Engineer: The target is an HPt domain-containing protein from Vibrio: MINFDVLNTYMDNDVDLIVTVFSTYLEDHTSDIERIDELYASRCWSELYLLAHSLKGILESFGEDTAVIAFQRIEEKTRNDTAPDSSDIAIVTKELAAINQQIFAYLKNMQ

The starting antibody Fv, numbered sequentially along its heavy (HC) and light (LC) chains, is: VH: QVQLVQSGAEVKKPGASVKVSCKASGYTFTKSAINWVRQAPGQGLEWMGDIDLKLGTAQYDKKFQGRVTMTRDTSISTAYMELSRLRSDDTAVYYCARSHIFAGQHIPINVWGQGTTVTVSS VL: DIQMTQSPSFLSASVGDRVTITCRASQGRGRGVAWYQQKPEKAPKRLIYAGSYLTSGVPSRFSGSGSGTEFTLTISSLQPEDFATYYCQQVFSPPTTFGQGTKLEIK

Co-folded model of the target and the binder:
């Protein structure tokens, strides 16, 4: 889940910046849940590493700490060419869906 | 308030260099890029380049490549633009403007400095 | 490099009029453009970002629309303070170029 206190501090309480960041996130990351599932199923560990690393960095800026920890474990496994735990895949896909809903609600309230 | 305050007006001769400063306040300096945009008298806005304030890496429009250098000093929250081998057609108002860096992308200019007039005359 | 073409270059209108300014990009990326207002001797002010979002404090008579390669700025009922020069900016890729400007004058 997004931590809005951390997010607001990171974005200098700039609402227009938050709207822009969230809009950009949805445009670039709409398909990430599906892509994670595909990369895991096909055992594409190098690509899954890059995606996990990217999403971890983004979610840290949102103050998120559940998916971030699971992505860190996914990174460690995939960096070593090893399958991540399926429980960690379930955690990140569930949290990404919740984060997307938070972002949709936020943007809807700004329009 | 988020502000960008630029150095004062400059009068230069052809062949000289000018260095314009842009001091930031009211936001986290290293999460931003500074764009430099100039406007010659009676003309439109011309993007010159930008600098990532965390990494210190700059990119320039090809028109200015080889004559412009963009730098920053994070300890005093200040960005700089230096233009060398000045010509009379470099006479313009030079603006700095903030953009935000998200996932490697530069998000639109939202805060502008007041502008610095540079006059190049013999 | 992406070229931005604004039209019209000059527009004469009266207080209360509805005006539309158009900007065309030589290439599209699916994202909207930014729109700026500039008055003489002043830095530009961002009105619209990401195609349609109003910058905080910008009056609701301003609106942005468009995607792909064509974008519009609309002022629904001109006020005396709206007479200025307007610029679009593409932000898809460097160099992040501006349109040539549209000067809006009172009739």
């Amino acid at each position: 889940m997004i931590n809005f206190d951390v997010l607001n501090t990171y974005m200098d309480n700039d609402v227009d910046l938050i709207v822009t960041v969230f809009s950009t996130y949805l445009e670039d990351h709409t398909s990430d849940i599906e892509r994670i599932d595909e990369l895991y199923a096909s055992r594409c560990w190098s690509e899954l590493y890059l995606l996990a690393h990217s999403l971890k960095g983004i979610l840290e800026s949102f103050g998120e700490d559940t998916a971030v920890i699971a992505f860190q474990r996914i990174e460690e496994k995939t960096r070593n060419d090893t399958a991540p735990d399926s429980s960690d895949i379930a955690i990140v896909t569930k949290e990404l869906a919740a984060i997307n809903q938070q972002i949709f609600a936020y943007l809807k309230n700004m329009q | 308030q988020v502000q960008l305050v630029q150095s004062g007006a400059e009068v230069k001769k052809p062949g000289a260099s000018v260095k314009v400063s842009c001091k930031a306040s009211g936001y986290t300096f290293t999460k931003s890029a500074i764009n430099w945009v100039r406007q010659a008298p009676g003309q439109g806005l011309e993007w010159m380049g930008d600098i990532d304030l965390k990494l210190g890496t700059a990119q320039y429009d090809k028109k200015f490549q080889g004559r412009v250098t963009m730098t920053r000093d994070t300890s005093i929250s200040t960005a700089y633009m230096e233009l060398s081998r000045l010509r009379s057609d470099d006479t313009a108002v030079y603006y700095c403007a903030r953009s935000h860096i998200f996932a490697g992308q530069h998000i639109p200019i939202n805060v502008w400095g007041q502008g610095t007039t540079v006059t190049v005359s013999s | 490099d992406i070229q931005m073409t604004q039209s019209p270059s000059f527009l004469s209108a009266s207080v209360g009029d509805r005006v539309t300014i158009t900007c065309r990009a030589s290439q599209g990326r699916g994202r909207g453009v930014a729109w700026y207002q500039q008055k003489p001797e002043k830095a530009p002010k961002r009105l619209i970002y990401a195609g349609s979002y109003l910058t905080s404090g910008v009056p609701s008579r301003f609106s942005g629309s468009g995607s792909g390669t064509e974008f519009t700025l609309t002022i629904s009922s001109l006020q005396p303070e709206d007479f200025a020069t307007y610029y679009c900016q593409q932000v898809f890729s460097p160099p992040t170029t501006f349109g040539q400007g549209t000067k809006l004058e009172i009739k």

Analyst: All structures and outcomes here are computed predictions, unverified by measurement.

Engineer: The first step is LC R31->Y with LC Y49->R. The arginine forms salt bridges with target E27 and D28; the tyrosine hydrogen-bonds to target D16 and lies against V19 and T20. Does the pair favour binding or disfavour it?

Analyst: It is predicted to disfavour it. The binder cannot be placed reliably, so contacts offer no explanation.

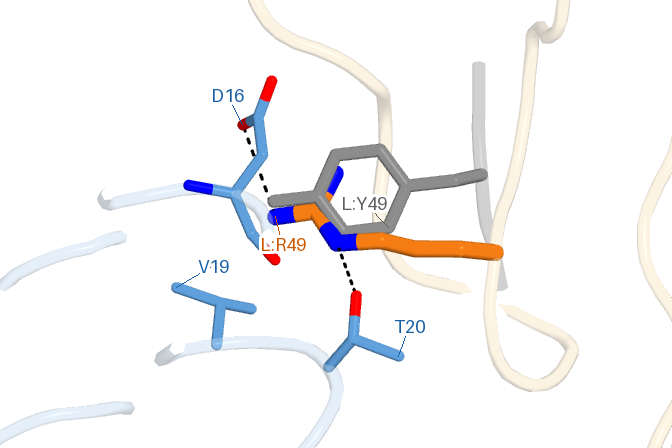
LC Y49->R near target D16, V19 and T20, with the old side chain gray, the new orange and target residues blue. Dashes in these pictures mark polar contacts in a single prediction; the description keeps to bonds found in a majority of the models.

Engineer: Where does LC G30->K with LC Y49->Q stand against the starting design? The glycine has no stable contact.

Analyst: Ahead, by prediction, so it becomes the parent for further steps. LC K30 meets target E27, LC Q49 only grazes the tyrosine's partners, and HC H100 gains target M11. Either positive charge near an acid or less bulk at LC 49 could help.

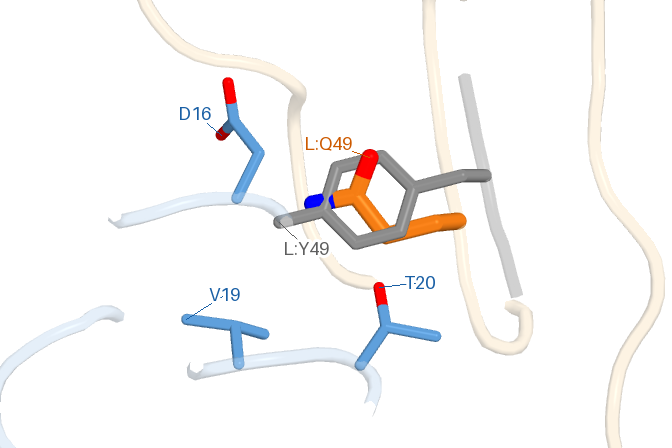
LC Y49->Q near target D16, V19 and T20.

Engineer: LC Y53 rests against target V19, L107 and Q111. If LC Y53->F is the only difference, does binding remain the same?

Analyst: Yes, about the same in the model, and the parent stays. Phenylalanine loses target Q111 but keeps V19 and L107, suggesting the hydroxyl is dispensable.

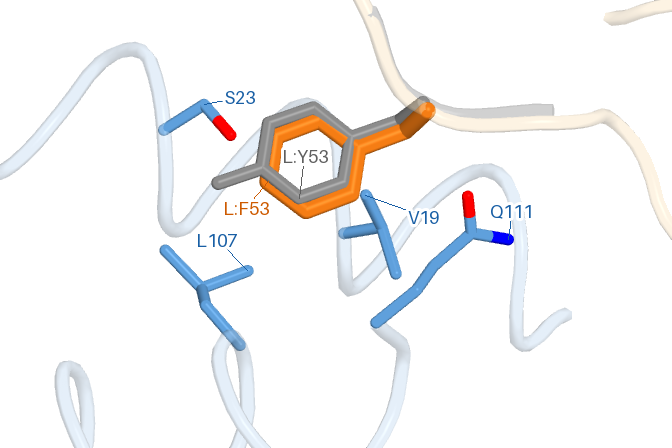
LC Y53->F near target V19, L107 and Q111.

Engineer: Any binding penalty from LC R31->S, replacing the arginine paired with target E27 and D28?

Analyst: None; it's a predicted bonus, and it is kept. Serine fits against target S23, T24 and E27, hydrogen-bonding to E27. LC R29 takes over both salt bridges, and the LC K30 backbone bonds to target E27. A small residue probably lets this loop, CDR-L1, settle against the helix.

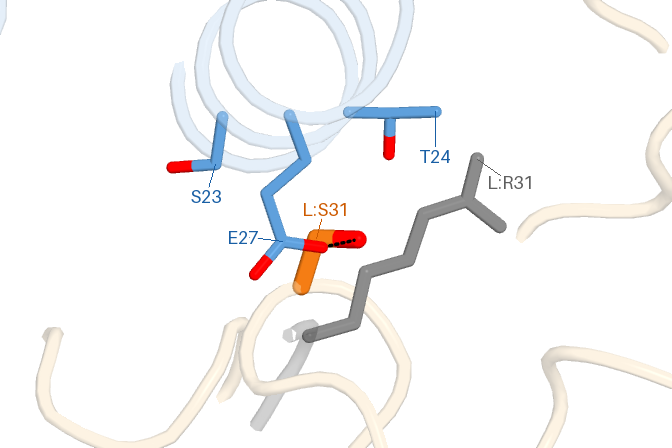
LC R31->S near target S23, T24 and E27, with the old binder laid onto the new pose.

Engineer: LC Q49 now hydrogen-bonds to target D16, and LC Y53 touches target V19, L107, M110 and Q111. With LC Q49->Y and LC Y53->F, would the binder hold more firmly?

Analyst: No, less firmly, the model predicts. Both positions keep their partners and LC Y49 adds target V19, but HC H100 loses target M11 and L17. Since phenylalanine alone is neutral earlier, suspicion falls on the tyrosine.

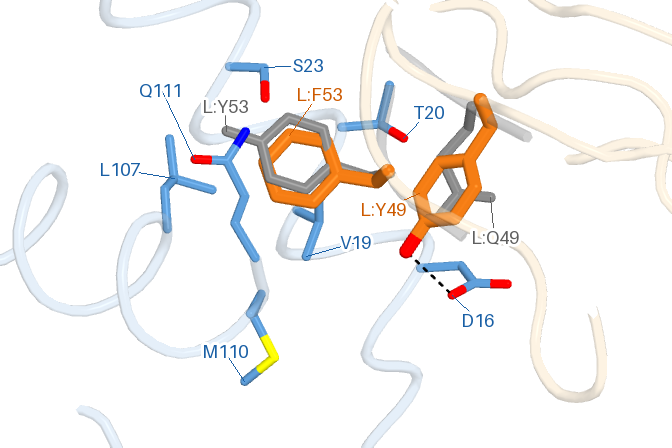
LC Y53->F and LC Q49->Y near target D16, V19, L107 and M110.

Engineer: Would LC K30->N with LC Y53->L improve our hit? The lysine's backbone bonds to target E27, and the tyrosine covers those same four residues.

Analyst: No, it's a large predicted setback. LC N30 makes no lasting contact, LC L53 reaches only target V19, and LC R29 loses its bridge to target E27. Leucine may be too short to span the patch, though either replacement could be responsible.

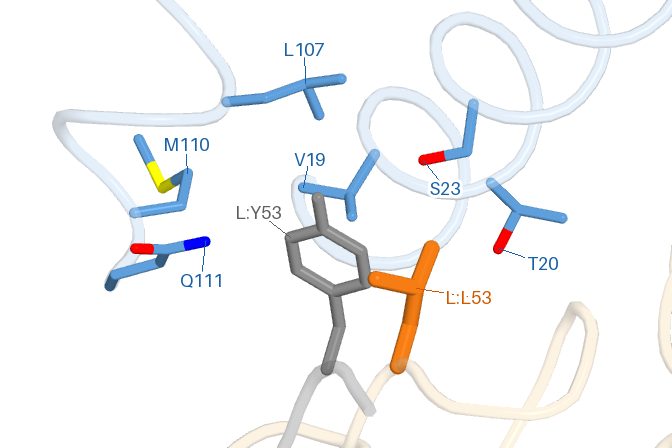
LC Y53->L near target V19, L107, M110 and Q111.

Engineer: Does LC Q49->Y alone, replacing the glutamine on target D16, favour binding or disfavour it?

Analyst: It strongly disfavours it in the prediction. Tyrosine keeps that bond and adds target V19, but HC H100 loses target M11, LC R29 its bridge to target E27, and LC Y53 target L107. The ring seems to fit locally at the expense of contacts elsewhere.

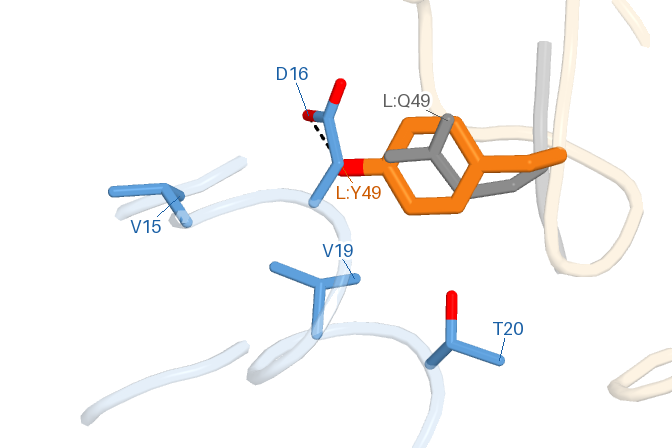
LC Q49->Y near target V15, D16, V19 and T20.

Engineer: LC A50 just brushes target T20 and S23. Where does LC A50->G stand relative to the parent?

Analyst: Behind, as modelled. Glycine skims only target S23, and LC Y53 loses target M110. The methyl group may fill a small gap or steady CDR-L2.

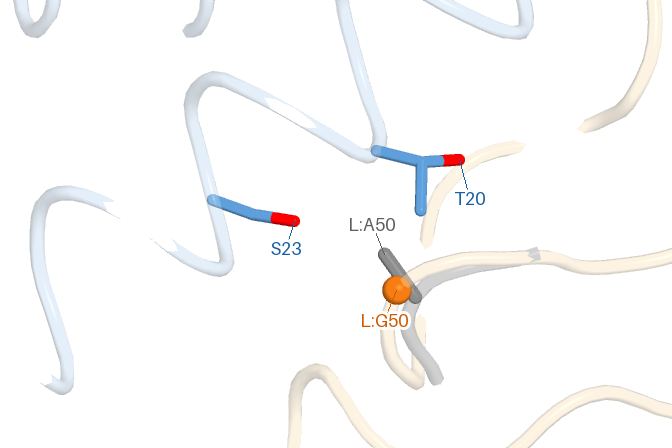
LC A50->G near target T20 and S23.

Engineer: HC F102 nestles against target V21, I58 and F62, while LC R29 bridges target E27 and D28. With HC F102->T and LC R29->K, does binding remain the same?

Analyst: No, predicted binding falls sharply. Threonine scarcely reaches target S61, and lysine only grazes target E27. Lost hydrophobic packing and lost salt bridges are both plausible causes.

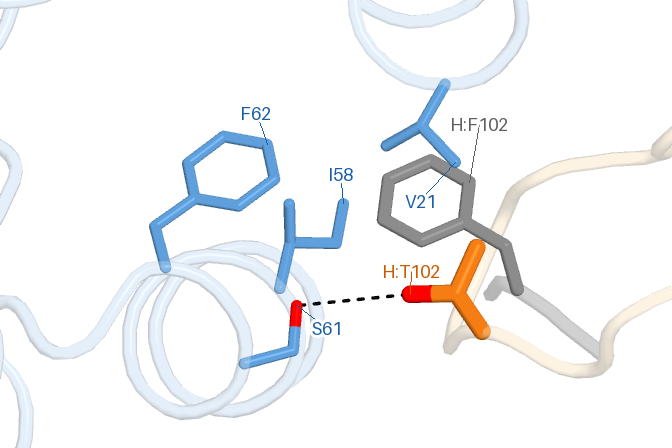
HC F102->T near target V21, I58, S61 and F62.

Engineer: Any penalty from HC A103->D, LC V33->L and LC Y53->F together? The alanine touches target I58, the valine has no stable partner, and the tyrosine covers its usual patch.

Analyst: None; it's a computed bonus, and all three carry forward. HC D103 keeps target I58 and hydrogen-bonds to H29, despite the like charge of target D28 nearby. HC F102 gains target T24 and Y25, LC F53 keeps the patch, and LC L33 makes no steady contact. The new bond may seat CDR-H3 better, but its contribution isn't isolated.

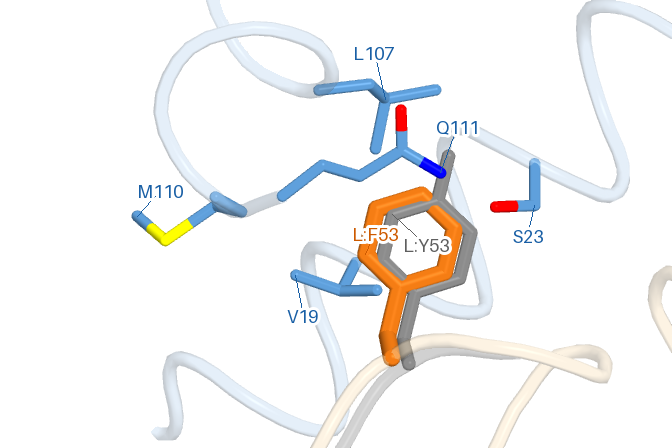
LC Y53->F near target V19, L107, M110 and Q111.

Engineer: Would HC I107->L, LC Q49->Y and LC P95->T give a firmer hold? The isoleucine contacts target L17, T20 and V21, the glutamine target D16, and the proline nothing consistently.

Analyst: No, a looser hold is expected. HC L107 retains only target T20, LC Y49 adds target V19, and LC T95 finds no partner. Leucine's branching may fit less well, although the tyrosine could explain the decline by itself.

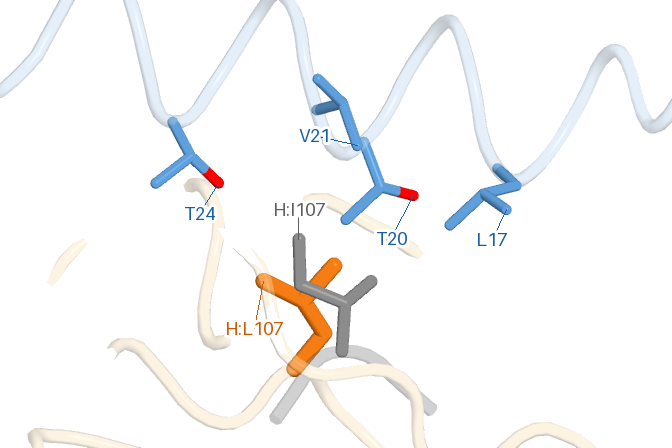
HC I107->L near target L17, T20 and V21.

Engineer: On this parent, where LC Q49 still bonds to target D16, would LC Q49->Y alone improve our hit?

Analyst: No, the model gives a large setback. Tyrosine again adds target V19, but HC R98 loses its salt bridge to target D12, and HC H100 loses target M11. Extra bulk here probably disturbs how the heavy chain sits.

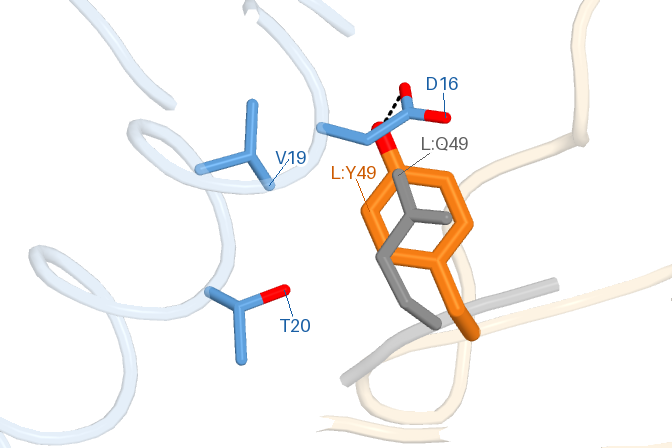
LC Q49->Y near target D16, V19 and T20.

Engineer: HC K31 leans on target Y10, and HC F102 on target V21, T24, Y25, I58 and F62. Do HC K31->M and HC F102->A leave binding unchanged?

Analyst: No, it is predicted to drop greatly. Methionine keeps target Y10, but alanine hardly reaches even target V21, and HC Q105 loses its bond to target D28. Removing the ring from that hydrophobic site is the likelier cause.

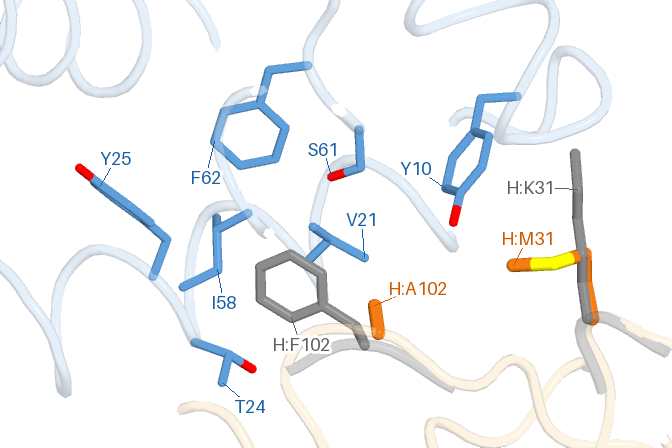
HC F102->A and HC K31->M near target Y10, V21, Y25, I58 and F62.

Engineer: LC P94 has no regular contact with the target. Any penalty from LC P94->T?

Analyst: None predicted, and no bonus either, so the parent stays. Threonine also makes no stable contact, which probably explains the tolerance.

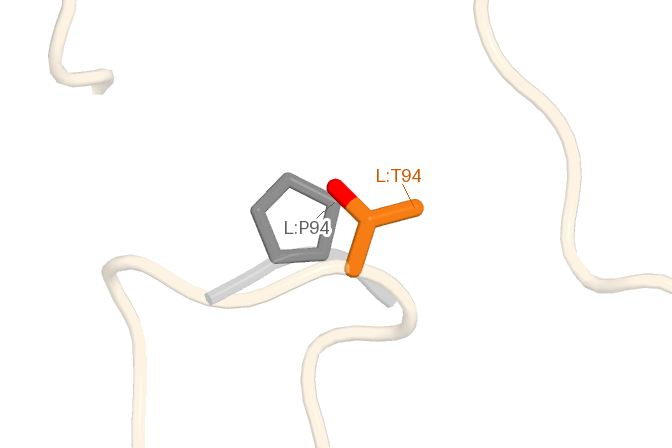
LC P94->T, with no target residue close enough to draw.

Engineer: Would HC Q105->S with LC Q49->Y hold the target more firmly? These glutamines hydrogen-bond to target D28 and D16, respectively.

Analyst: No, far less firmly in the model, and the binder shifts position. Serine loses the bond, presumably for lack of reach. Tyrosine touches target D16 and V19, and since it is costly alone, the serine's share is unclear.

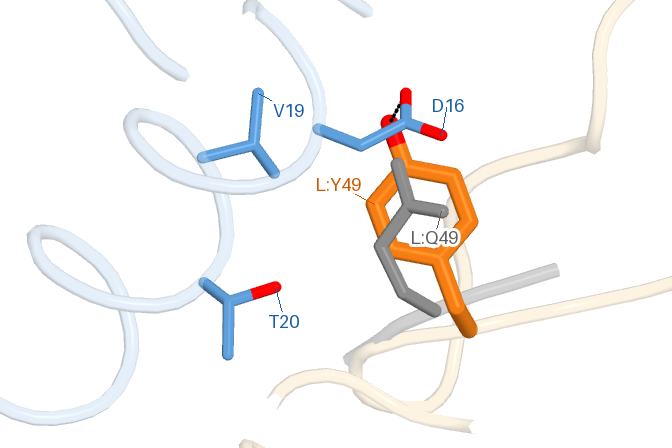
LC Q49->Y near target D16, V19 and T20.

Engineer: Would HC L53->P, HC I107->L and LC Q49->Y improve on the parent? HC L53 has no steady partner, the isoleucine sits on target L17, T20 and V21, and the glutamine on target D16.

Analyst: No, it's a major predicted setback. Proline gains no contact, HC L107 trades target L17 and V21 for T24, and tyrosine adds target V19. Poorer hydrophobic packing may compound the tyrosine's cost.

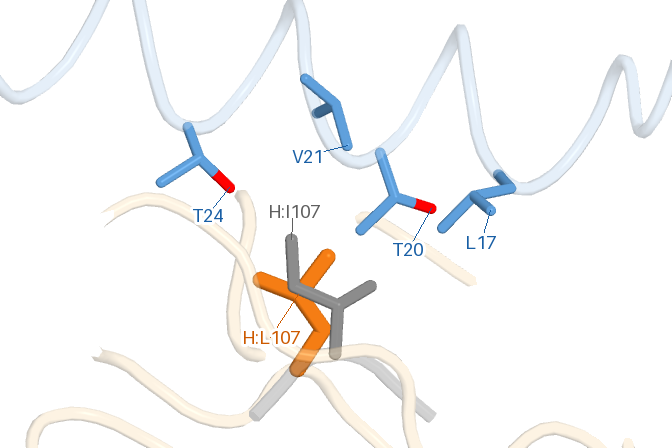
HC I107->L near target L17, T20, V21 and T24.

Engineer: Do HC S32->A, HC Q105->S and LC Q49->Y favour binding or disfavour it? HC S32 lacks a stable contact, and the glutamines bond to target D28 and D16.

Analyst: They are predicted to disfavour it heavily. Neither new HC residue engages the target, and tyrosine touches target D16 and V19. HC R98 and HC H100 again lose target D12 and M11, as with the tyrosine alone, which suggests a shared cause.

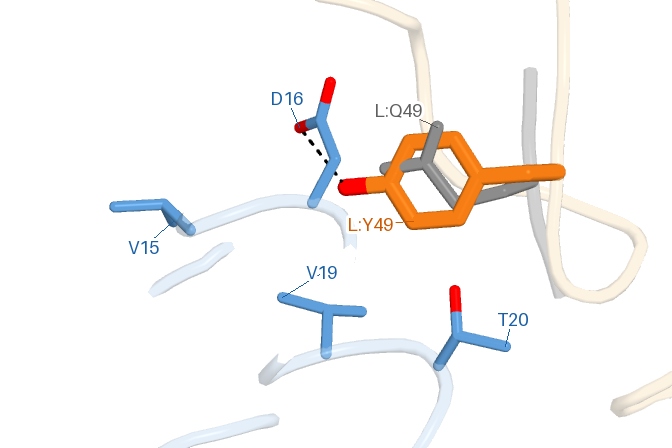
LC Q49->Y near target V15, D16, V19 and T20.

Engineer: Which design comes out best?

Analyst: The one from step ten, carrying HC A103->D and LC G30->K, R31->S, V33->L, Y49->Q and Y53->F. It is predicted to bind far better than the start, with a confidently modelled interface: VH: QVQLVQSGAEVKKPGASVKVSCKASGYTFTKSAINWVRQAPGQGLEWMGDIDLKLGTAQYDKKFQGRVTMTRDTSISTAYMELSRLRSDDTAVYYCARSHIFDGQHIPINVWGQGTTVTVSS VL: DIQMTQSPSFLSASVGDRVTITCRASQGRKSGLAWYQQKPEKAPKRLIQAGSFLTSGVPSRFSGSGSGTEFTLTISSLQPEDFATYYCQQVFSPPTTFGQGTKLEIK

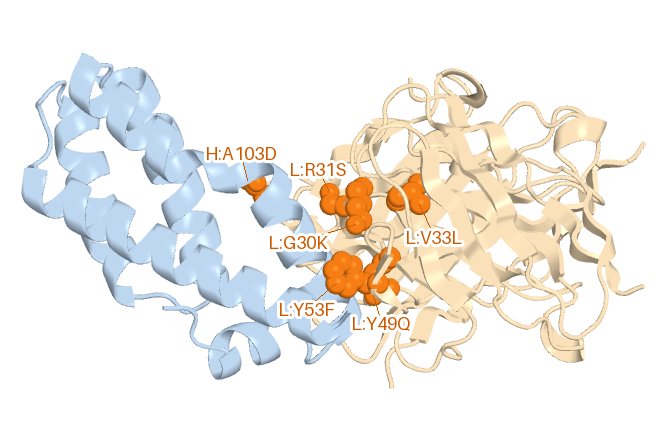
The final complex, with the target pale blue, the binder pale orange and side chains that differ from the start as orange spheres.

Engineer: What does this target want from a binder?

Analyst: In CDR-H3, the predictions favour a large aromatic at HC 102 against target V21, Y25, I58 and F62. The best design surrounds it with HC I107 on target L17, T20 and V21, and with HC D103 and HC Q105 bonding to target H29 and D28. None of these positions is varied alone.

On the light chain, they favour a small polar serine at LC 31, beside basic LC R29 and LC K30 facing the target's acidic E27 and D28. They also favour glutamine at LC 49 for target D16, alanine at LC 50, and phenylalanine or tyrosine at LC 53 over target V19 and L107.

They argue most clearly against tyrosine at LC 49, and also against arginine at LC 31 and glycine at LC 50. From combined replacements only, they discourage small residues at HC 102, leucine at HC 107 or LC 53, and arginine at LC 49.